# Editing a nanobody against head decoration protein

The target was head decoration protein: MAFLDDAVLDSGLSALTGISSPVLHICSAEPTSRSEALSLSLGNKTGITIGSPGDRTGGGRKVTISAITDGEVTATDEATSWAIIDDSKLWAANDLSAPQNVTDGNTFTLPAFDIGIPDPA

Starting nanobody (numbered sequentially, not by an antibody scheme): QLQLQESGPGLVKPSETLSLTCTVSGGSSSIRYAYWGWIRQPPGKGLEWIGHIIDSENTTYNPSLENRVTISVDTSKNQFSLKLSSVTAADTAVYYCARVRASKSREYYFDVRGQGTLVTVSS

Predicted structure:
Amino acid sequence: MAFLDDAVLDSGLSALTGISSPVLHICSAEPTSRSEALSLSLGNKTGITIGSPGDRTGGGRKVTISAITDGEVTATDEATSWAIIDDSKLWAANDLSAPQNVTDGNTFTLPAFDIGIPDPA
Amino acid sequence: QLQLQESGPGLVKPSETLSLTCTVSGGSSSIRYAYWGWIRQPPGKGLEWIGHIIDSENTTYNPSLENRVTISVDTSKNQFSLKLSSVTAADTAVYYCARVRASKSREYYFDVRGQGTLVTVSS
């Protein structure tokens, strides 16, 4: 029905790959602003890796956030969401695939996950 | 574990500036990825929020104090500070520094705080 060339979708995703100092936060609720990401934060990982755009299962394009094995927990609570920020804005946020209880002083892990833009309907 | 320690003079003369520093130690990341704040408790009274800061620049102050208060962050020393100008005897209180977080309902609270330091305003 509708058509968008991969280059159009990839231009959107390249805004994420172009973040110069991305930080992932795990949060107790899904934030809607950078300041909320910080006030709801339970931990973070600086210098996350965001892969180049590739084909999305089921159509469209996506980028992959590399797995985190050494995220730093800074507060004890249930993490339900993740957020990617830099020094100026909230770039993306969503629910975790499963909530995870975290304890201050420990590390957190997240498996690799995708951020996608589907083909048009 | 995150630890906060207040430091500064315990006695300040009227009309001068009260100046306190909070040293953040233990725990994990840089001071810049959290909200930091100050509260105080005057003798025989309840706790009073003074203000908080995020990202070294974004401050929110108690409206009753905002004309006299400055909160700032020194990321290189992992410290944040309080300055309260033009003090009077009414500013005598135990002062606490704290980390500020939000609940799921977006209400701010202090989840970790220091032991407190008494500041007396007296001639």
């Amino acid at each position: 029905m509708a058509f968008l060339d991969d280059a159009v979708l990839d231009s959107g995703l390249s805004a994420l790959t172009g973040i110069s100092s991305p930080v992932l936060h795990i949060c107790s609720a899904e934030p809607t602003s950078r300041s909320e990401a910080l006030s709801l934060s339970l931990g973070n990982k600086t210098g996350i890796t965001i892969g180049s755009p590739g084909d999305r299962t089921g159509g469209g394009r996506k980028v992959t956030i590399s797995a985190i094995t050494d995220g730093e927990v800074t507060a004890t609570d249930e993490a339900t969401s993740w957020a990617i920020i830099d020094d100026s804005k909230l770039w993306a946020a969503n629910d975790l695939s499963a909530p995870q209880n975290v304890t201050d002083g420990n590390t957190f892990t997240l498996p690799a996950f995708d951020i996608g833009i589907p083909d048009p309907a | 574990q995150l630890q906060l320690q207040e430091s500064g003079p315990g006695l300040v003369k009227p009309s001068e500036t009260l100046s306190l520093t909070c040293t953040v130690s233990g725990g994990s990341s840089s001071i810049r990825y959290a909200y930091w704040g100050w509260i105080r408790q005057p003798p025989g009274k309840g706790l009073e929020w003074i203000g908080h800061i995020i990202d070294s620049e974004n401050t929110t102050y108690n409206p009753s104090l905002e004309n006299r208060v400055t909160i700032s962050v020194d990321t290189s020393k992992n410290q944040f500070s309080l300055k309260l100008s033009s003090v009077t005897a009414a500013d005598t209180a135990v002062y606490y520094c704290a980390r500020v977080r939000a609940s799921k309902s977006r209400e701010y609270y202090f989840d970790v705080r220091g032991q407190g330091t008494l500041v007396t305003v007296s001639s």

All structures and binding effects described here were computed, and none was measured.

## Trial 1: Arg32Val + Arg106Tyr

The binder's Arg32, in CDR1, formed a salt bridge with target Asp87. Arg106, in CDR3, formed another with target Glu36 and hydrogen-bonded to the backbone of target Glu30.

Replacing both gave a far poorer predicted binder. The variant could not be placed reliably on the target, so its contacts were unknown. Losing two positive partners for acidic residues was the likely cause, though their shares could not be separated.

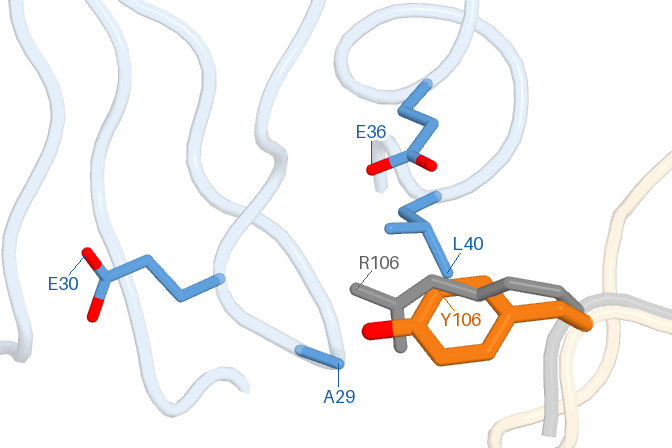
Arg106Tyr near target Glu30 and Glu36, with the old side chain in gray, the new one in orange and target residues in blue. These views use one predicted model apiece and draw its polar contacts as dashes; a bond that most other predictions lack is treated as absent in the text.

## Trial 2: Ala102Ser + Lys104Ser

In CDR3, Ala102 rested against target Ser39, and their backbones shared a hydrogen bond. Lys104 lay against target Ser28 and paired with target Glu78.

This variant underperformed in silico. Ser102 kept the backbone bond and added contact with target Leu40, while Ser104 only grazed the surface. Shortening the lysine therefore looked like the costlier edit.

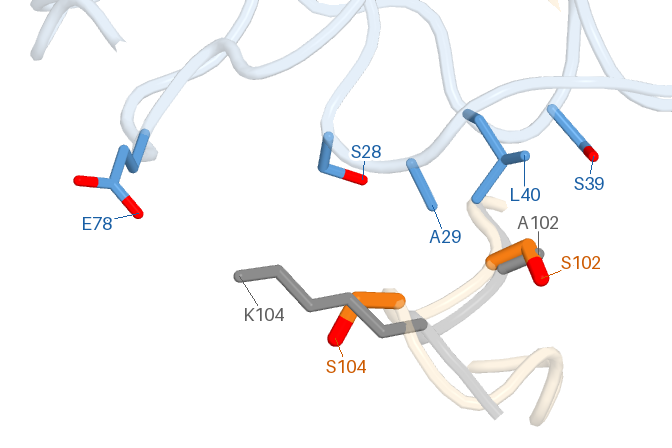
Ala102Ser + Lys104Ser with target Ser28, Ser39, Leu40 and Glu78.

## Trial 3: Ser29Asp + Arg101Lys

The backbone of Ser29 in CDR1 hydrogen-bonded to target Glu72. Arg101 in CDR3 bonded to the target backbone at Leu40 and Ser41 and leaned on target Ala75.

The modelled interaction got much weaker. Asp29 held no lasting contact, although binder Ser28 picked up a backbone bond to target Glu72. Lys101 bonded to the target backbone at Leu38 and Ser41, and binder Tyr35 and Arg106 lost some contacts. Aspartate may have been repelled by the glutamate, and lysine probably could not reproduce the geometry of arginine's flat guanidinium group.

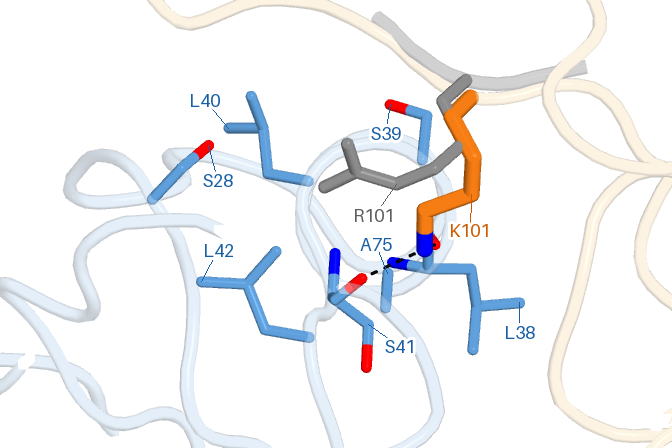
Arg101Lys beside target Leu38, Leu40, Ser41 and Ala75.

## Trial 4: Ile54Tyr + Thr60Glu

Both edits fell in CDR2, where Ile54 sat against Ser35 and Leu38 of a target helix and Thr60 made no consistent contact.

The pair was predicted to boost binding and became the parent. Tyr54 touched target Ser35, and Glu60 stayed off the interface. Elsewhere, binder Ser28 gained a hydrogen bond to target Glu72, while binder Lys104 lost its salt bridge, suggesting that bridge was dispensable. The larger ring may have shifted how the binder sat, but neither edit was tested alone.

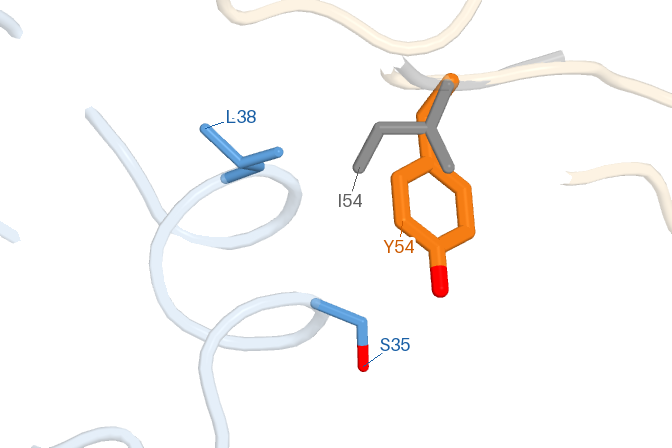
Ile54Tyr next to target Ser35 and Leu38.

## Trial 5: Tyr35Gly + Glu60Asp

Tyr35 in CDR1 covered target Ser35, Leu38 and Ser39, hydrogen-bonding to the backbone of the first. Glu60 in CDR2 had no regular partner.

The result was a poorer predicted binder than the parent. Neither new residue engaged the target, though binder Tyr54 reached target Ser39 and binder Lys104 recovered its salt bridge. Glycine may have loosened the local backbone in addition to removing the ring.

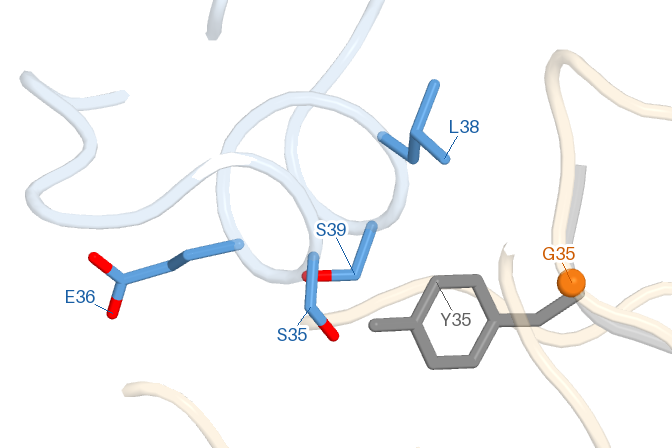
Tyr35Gly with target Ser35, Leu38 and Ser39.

## Trial 6: Ser28Gly + Arg101Leu

Binder Ser28 in CDR1 touched and hydrogen-bonded to target Glu72, while Arg101 held the target backbone at Leu40 and Ser41.

These edits were predicted to diminish binding. Gly28 still bonded to the glutamate through its backbone, but Leu101 only brushed target Ser39, Ser41 and Ala75. A leucine side chain cannot donate hydrogen bonds, which plausibly contributed to the decline.

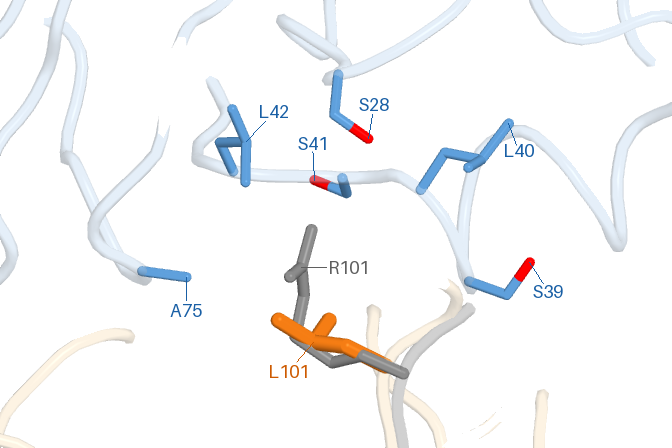
Arg101Leu among target Ser39, Leu40, Ser41 and Ala75.

## Trial 7: Tyr35Asn + Ala102Trp

The binder's Tyr35 and Ala102 both met target Ser39, with the tyrosine also spanning target Ser35 and Leu38.

In silico, the variant underperformed badly. Asn35 hydrogen-bonded to target Ser39, and Trp102 kept the backbone bond while spreading over target Glu36, Ser39 and Leu40. Binder Tyr33 lost target Leu38. Tryptophan may have crowded the helix, or polar asparagine may have been a poor neighbour for that leucine.

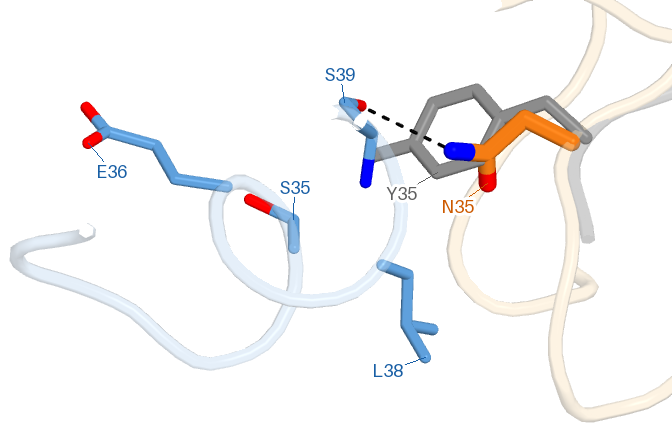
Tyr35Asn alongside target Ser35, Leu38 and Ser39.

## Trial 8: Ser28Thr + Tyr33Arg

In CDR1, Ser28 bonded to target Glu72, and Tyr33 lay across target Val23, His25, Leu38 and Thr46.

The modelled interaction became far weaker. Thr28 lost the hydrogen bond, and Arg33 merely skimmed target Val23, Asn44 and Thr46. A charged group probably suited this partly hydrophobic patch poorly, and threonine's extra methyl may have misaligned its hydroxyl.

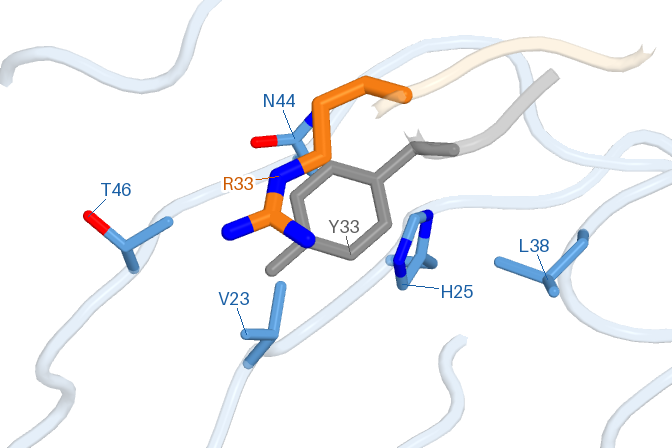
Tyr33Arg with target Val23, His25, Leu38, Asn44 and Thr46.

## Trial 9: Tyr54Leu + Ala102Ser

The parent's Tyr54 contacted target Ser35, and its Ala102 was bonded backbone to backbone with target Ser39.

Predicted binding was essentially unchanged, and the parent stayed. Leu54 touched target Ser35 and Leu38, while Ser102 added a second hydrogen bond to target Ser39 and contact with target Leu40. Binder Tyr35 lost part of its hold on the helix, which may have offset those gains.

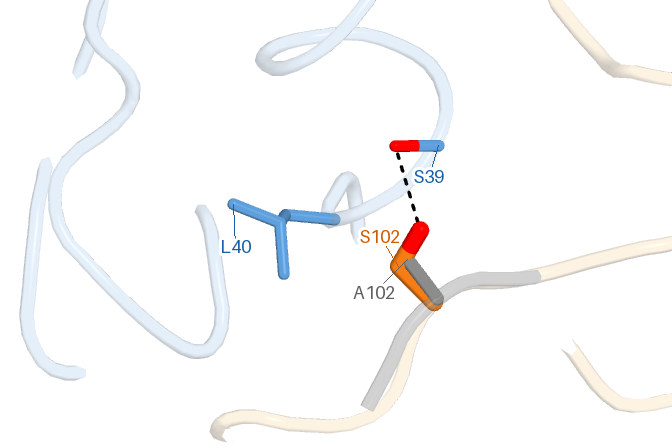
Ala102Ser beside target Ser39 and Leu40.

## Trial 10: Tyr33Leu + Tyr35Ala

Two CDR1 rings were replaced together. Tyr33 had covered target Val23, His25, Leu38 and Thr46, and Tyr35 had lain along the target helix.

The variant outperformed the parent in silico and replaced it. Leu33 settled against Val23, Asn44 and Thr46 on the target's strands. Ala35 scarcely reached target Leu38, and binder Arg101 lost its bond to target Leu40.

The contacts alone did not explain the gain. Leucine may have fitted the strands more comfortably, while alanine freed space without glycine's flexibility or asparagine's polarity.

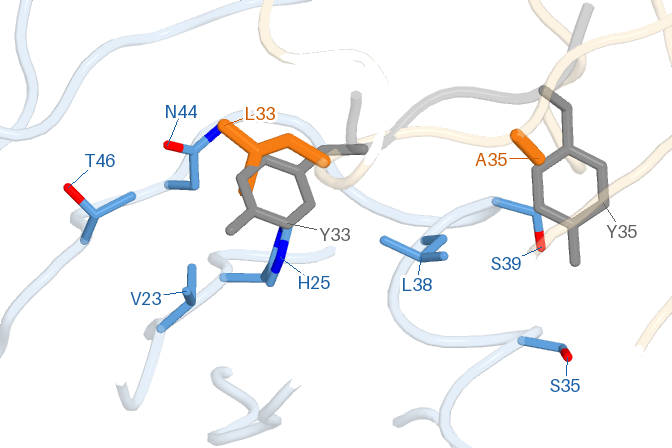
Tyr33Leu + Tyr35Ala with target Val23, Ser35, Leu38, Asn44 and Thr46.

## Trial 11: Leu33Asp + Tyr54Ser

Binder Leu33 occupied the patch around target Val23, and in this parent Tyr54 rested on both Ser35 and Leu38 of the target.

Predicted binding diminished sharply. Asp33 made only glancing contact with target Leu38, as did Ser54 with target Ser35. Small polar side chains presumably left nonpolar surface uncovered at both sites, and aspartate is also costly to strip of water.

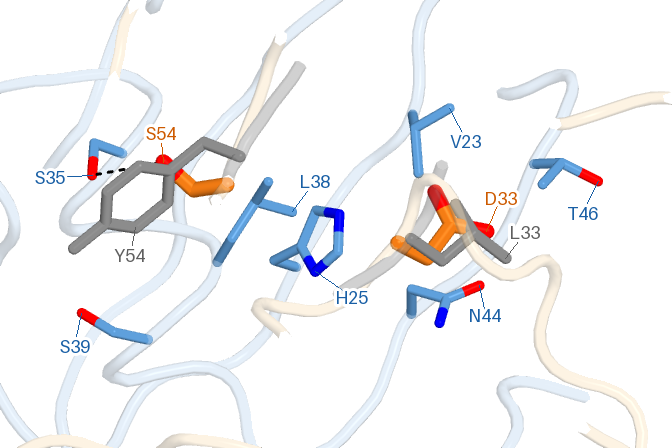
Leu33Asp + Tyr54Ser near target Val23, Ser35, Leu38 and Thr46.

## Trial 12: Gly27Leu + Ser28Asp

In CDR1, Gly27 lay at the fringe of target Glu72, which binder Ser28 held through both backbone and side chain.

The edits produced a poorer predicted binder. Leu27 found no stable partner, Asp28 lost both hydrogen bonds, and binder Leu33 slipped off target Thr46. Repulsion between carboxylates was a likely factor, although the loop may also have needed glycine's freedom.

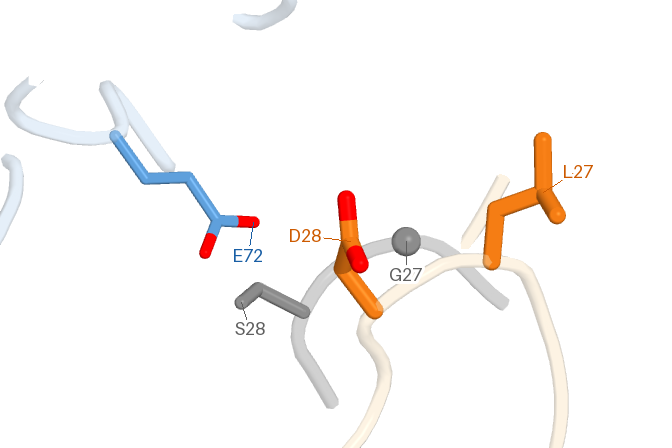
Gly27Leu + Ser28Asp next to target Glu72.

## Trial 13: Tyr54Thr + Arg99Tyr

Binder Tyr54 lay on target Ser35 and Leu38, and Arg99 in CDR3 hydrogen-bonded to the backbone of Thr74 in a target loop.

This combination underperformed by a wide margin in silico. Thr54 retained only the leucine contact, and Tyr99 hardly met target Thr74. New contacts appeared, including a bond from binder Ser56 to target Arg34, but binder Ser28, Leu33 and Arg101 all lost interactions. Tyrosine probably could not mimic arginine's flexible reach, and threonine covered less of the helix.

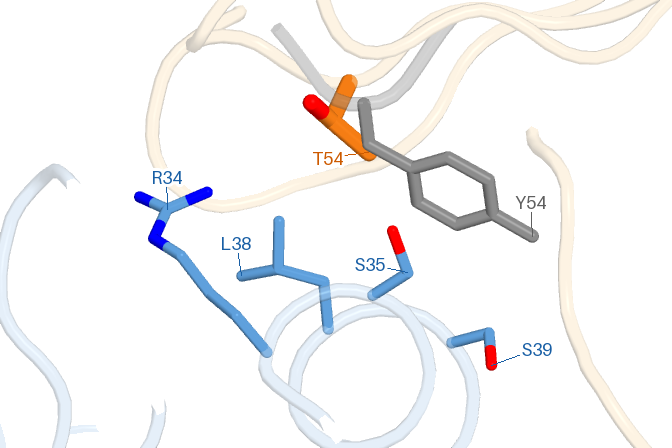
Tyr54Thr with target Arg34, Ser35, Leu38 and Ser39.

## Trial 14: Leu33Ser + Ala34Lys

Binder Leu33 contacted target Val23, Asn44 and Thr46, while its CDR1 neighbour Ala34 just reached target Leu38.

A much weaker modelled interaction followed. Ser33 made only faint contacts, Lys34 extended to target Thr74, and binder Ser28 lost its backbone bond to target Glu72. As with arginine and aspartate, the result suggested that position 33 needed hydrophobic bulk, though each of those variants carried a second edit.

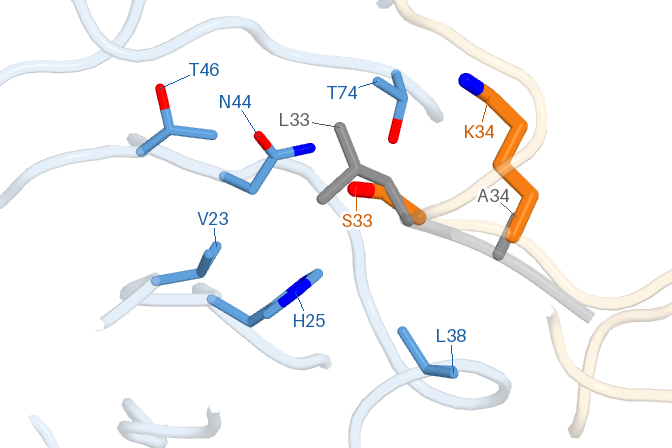
Leu33Ser + Ala34Lys among target Val23, Leu38, Asn44, Thr46 and Thr74.

## Trial 15: Tyr54Leu + Ala102Ser

The edits of trial 9 recurred on the newer parent, where Tyr54 touched target Ser35 and Leu38 and Ala102 bonded to target Ser39.

The variant performed about the same in silico and was not kept. Leu54 contacted target Ser35, as did binder Asp55 and Asn58, and Ser102 preserved the backbone bond. Together, the two trials suggested that leucine could stand in at 54 and another small residue at 102.

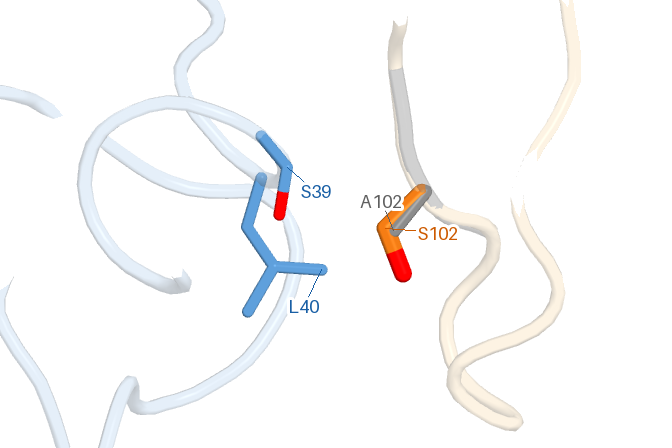
Ala102Ser with target Ser39 and Leu40.

## Trial 16: Asp55Tyr + Arg99Thr

Asp55 in CDR2 formed a salt bridge with target Arg34, and binder Arg99 bonded to the backbone of target Thr74.

The edits were predicted to diminish binding greatly, and no dependable bound arrangement emerged. Tyrosine lacks the charge and threonine the length of the residues they replaced, so two separate anchors were probably lost at once.

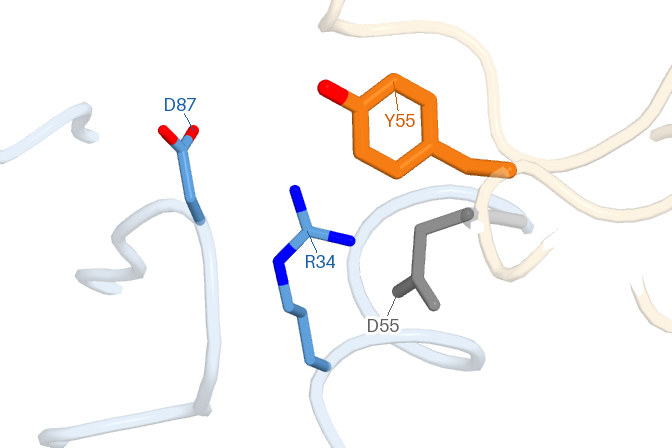
Asp55Tyr near target Arg34 and Asp87.

## Trial 17: Glu57Arg + Thr59Ile

Neither Glu57 nor Thr59, both in CDR2, had a persistent contact with the target.

The modelled interaction got stronger, and both edits were carried forward. Arg57 and Ile59 also stayed off the target, so contacts offered no explanation. A more positive binder might have complemented this acidic target at a distance, or isoleucine might have steadied the local fold.

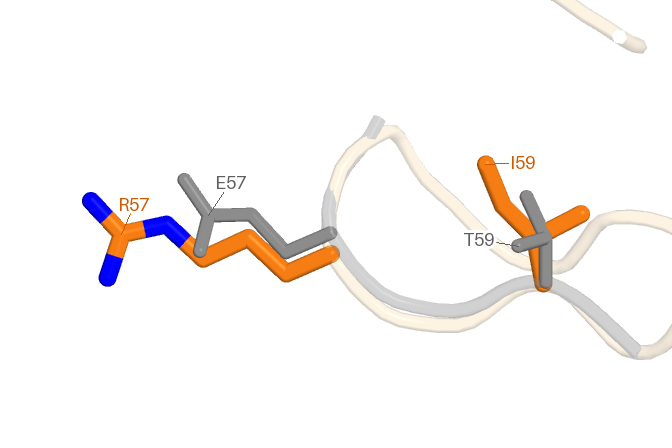
Glu57Arg + Thr59Ile, with no target residue close enough to be drawn.

## Trial 18: Arg99Asn + Ser103Phe

In CDR3, Arg99 still bonded to the backbone of target Thr74, and Ser103 lightly touched target Leu40.

The variant was a poorer predicted binder than its parent. Asn99 fell out of contact, Phe103 still only grazed the leucine, and binder Arg101 lost target Ala75. Asparagine was probably too short to preserve the bond.

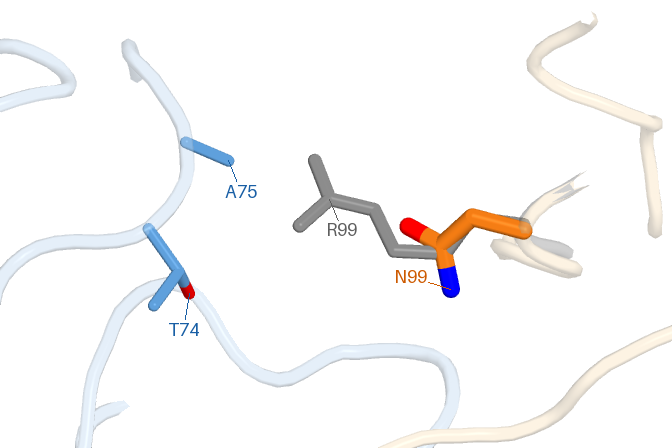
Arg99Asn beside target Thr74 and Ala75.

## The final design and what the predictions favored

The best design came from trial 17 and carried Tyr33Leu + Tyr35Ala + Ile54Tyr + Glu57Arg + Thr59Ile + Thr60Glu. It was a far better predicted binder than the starting nanobody, with a confidently modelled interface.

Final sequence: QLQLQESGPGLVKPSETLSLTCTVSGGSSSIRLAAWGWIRQPPGKGLEWIGHIYDSRNIEYNPSLENRVTISVDTSKNQFSLKLSSVTAADTAVYYCARVRASKSREYYFDVRGQGTLVTVSS

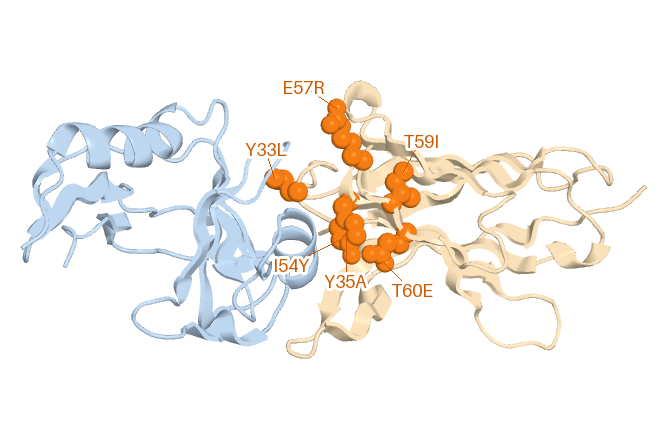
The whole final complex, with the target in pale blue, the binder in pale orange and side chains that differ from the start as orange spheres.

Because edits came in pairs, preferences at single positions remained inferences. The predictions favored hydrophobic bulk at two binder sites: leucine at 33 against target Val23, Asn44 and Thr46, and tyrosine or leucine at 54 against the helix around target Ser35 and Leu38. Alanine suited position 35 when paired with Leu33, and alanine or serine suited 102, whose backbone bonded to target Ser39.

Around those sites, the predictions favored keeping the polar anchors. Binder Arg99 and Arg101 supplied long hydrogen-bond donors for the target backbone at Thr74 and Ser41, and binder Ser28 offered a hydroxyl to target Glu72. The binder's Arg32, Asp55 and Arg106 complemented target Asp87, Arg34 and Glu36, respectively. Lys104 also appeared worth keeping, although its bridge to target Glu78 came and went. Away from the interface, Arg57 with Ile59 was favored for reasons that stayed unclear.

The predictions disfavored variants with charged or small polar residues at binder position 33, acids at 28 or 29 near target Glu72, or replacements for the contacting arginines. Glycine or asparagine at 35, serine or threonine at 54, and tryptophan at 102 also appeared only in poorer predicted binders.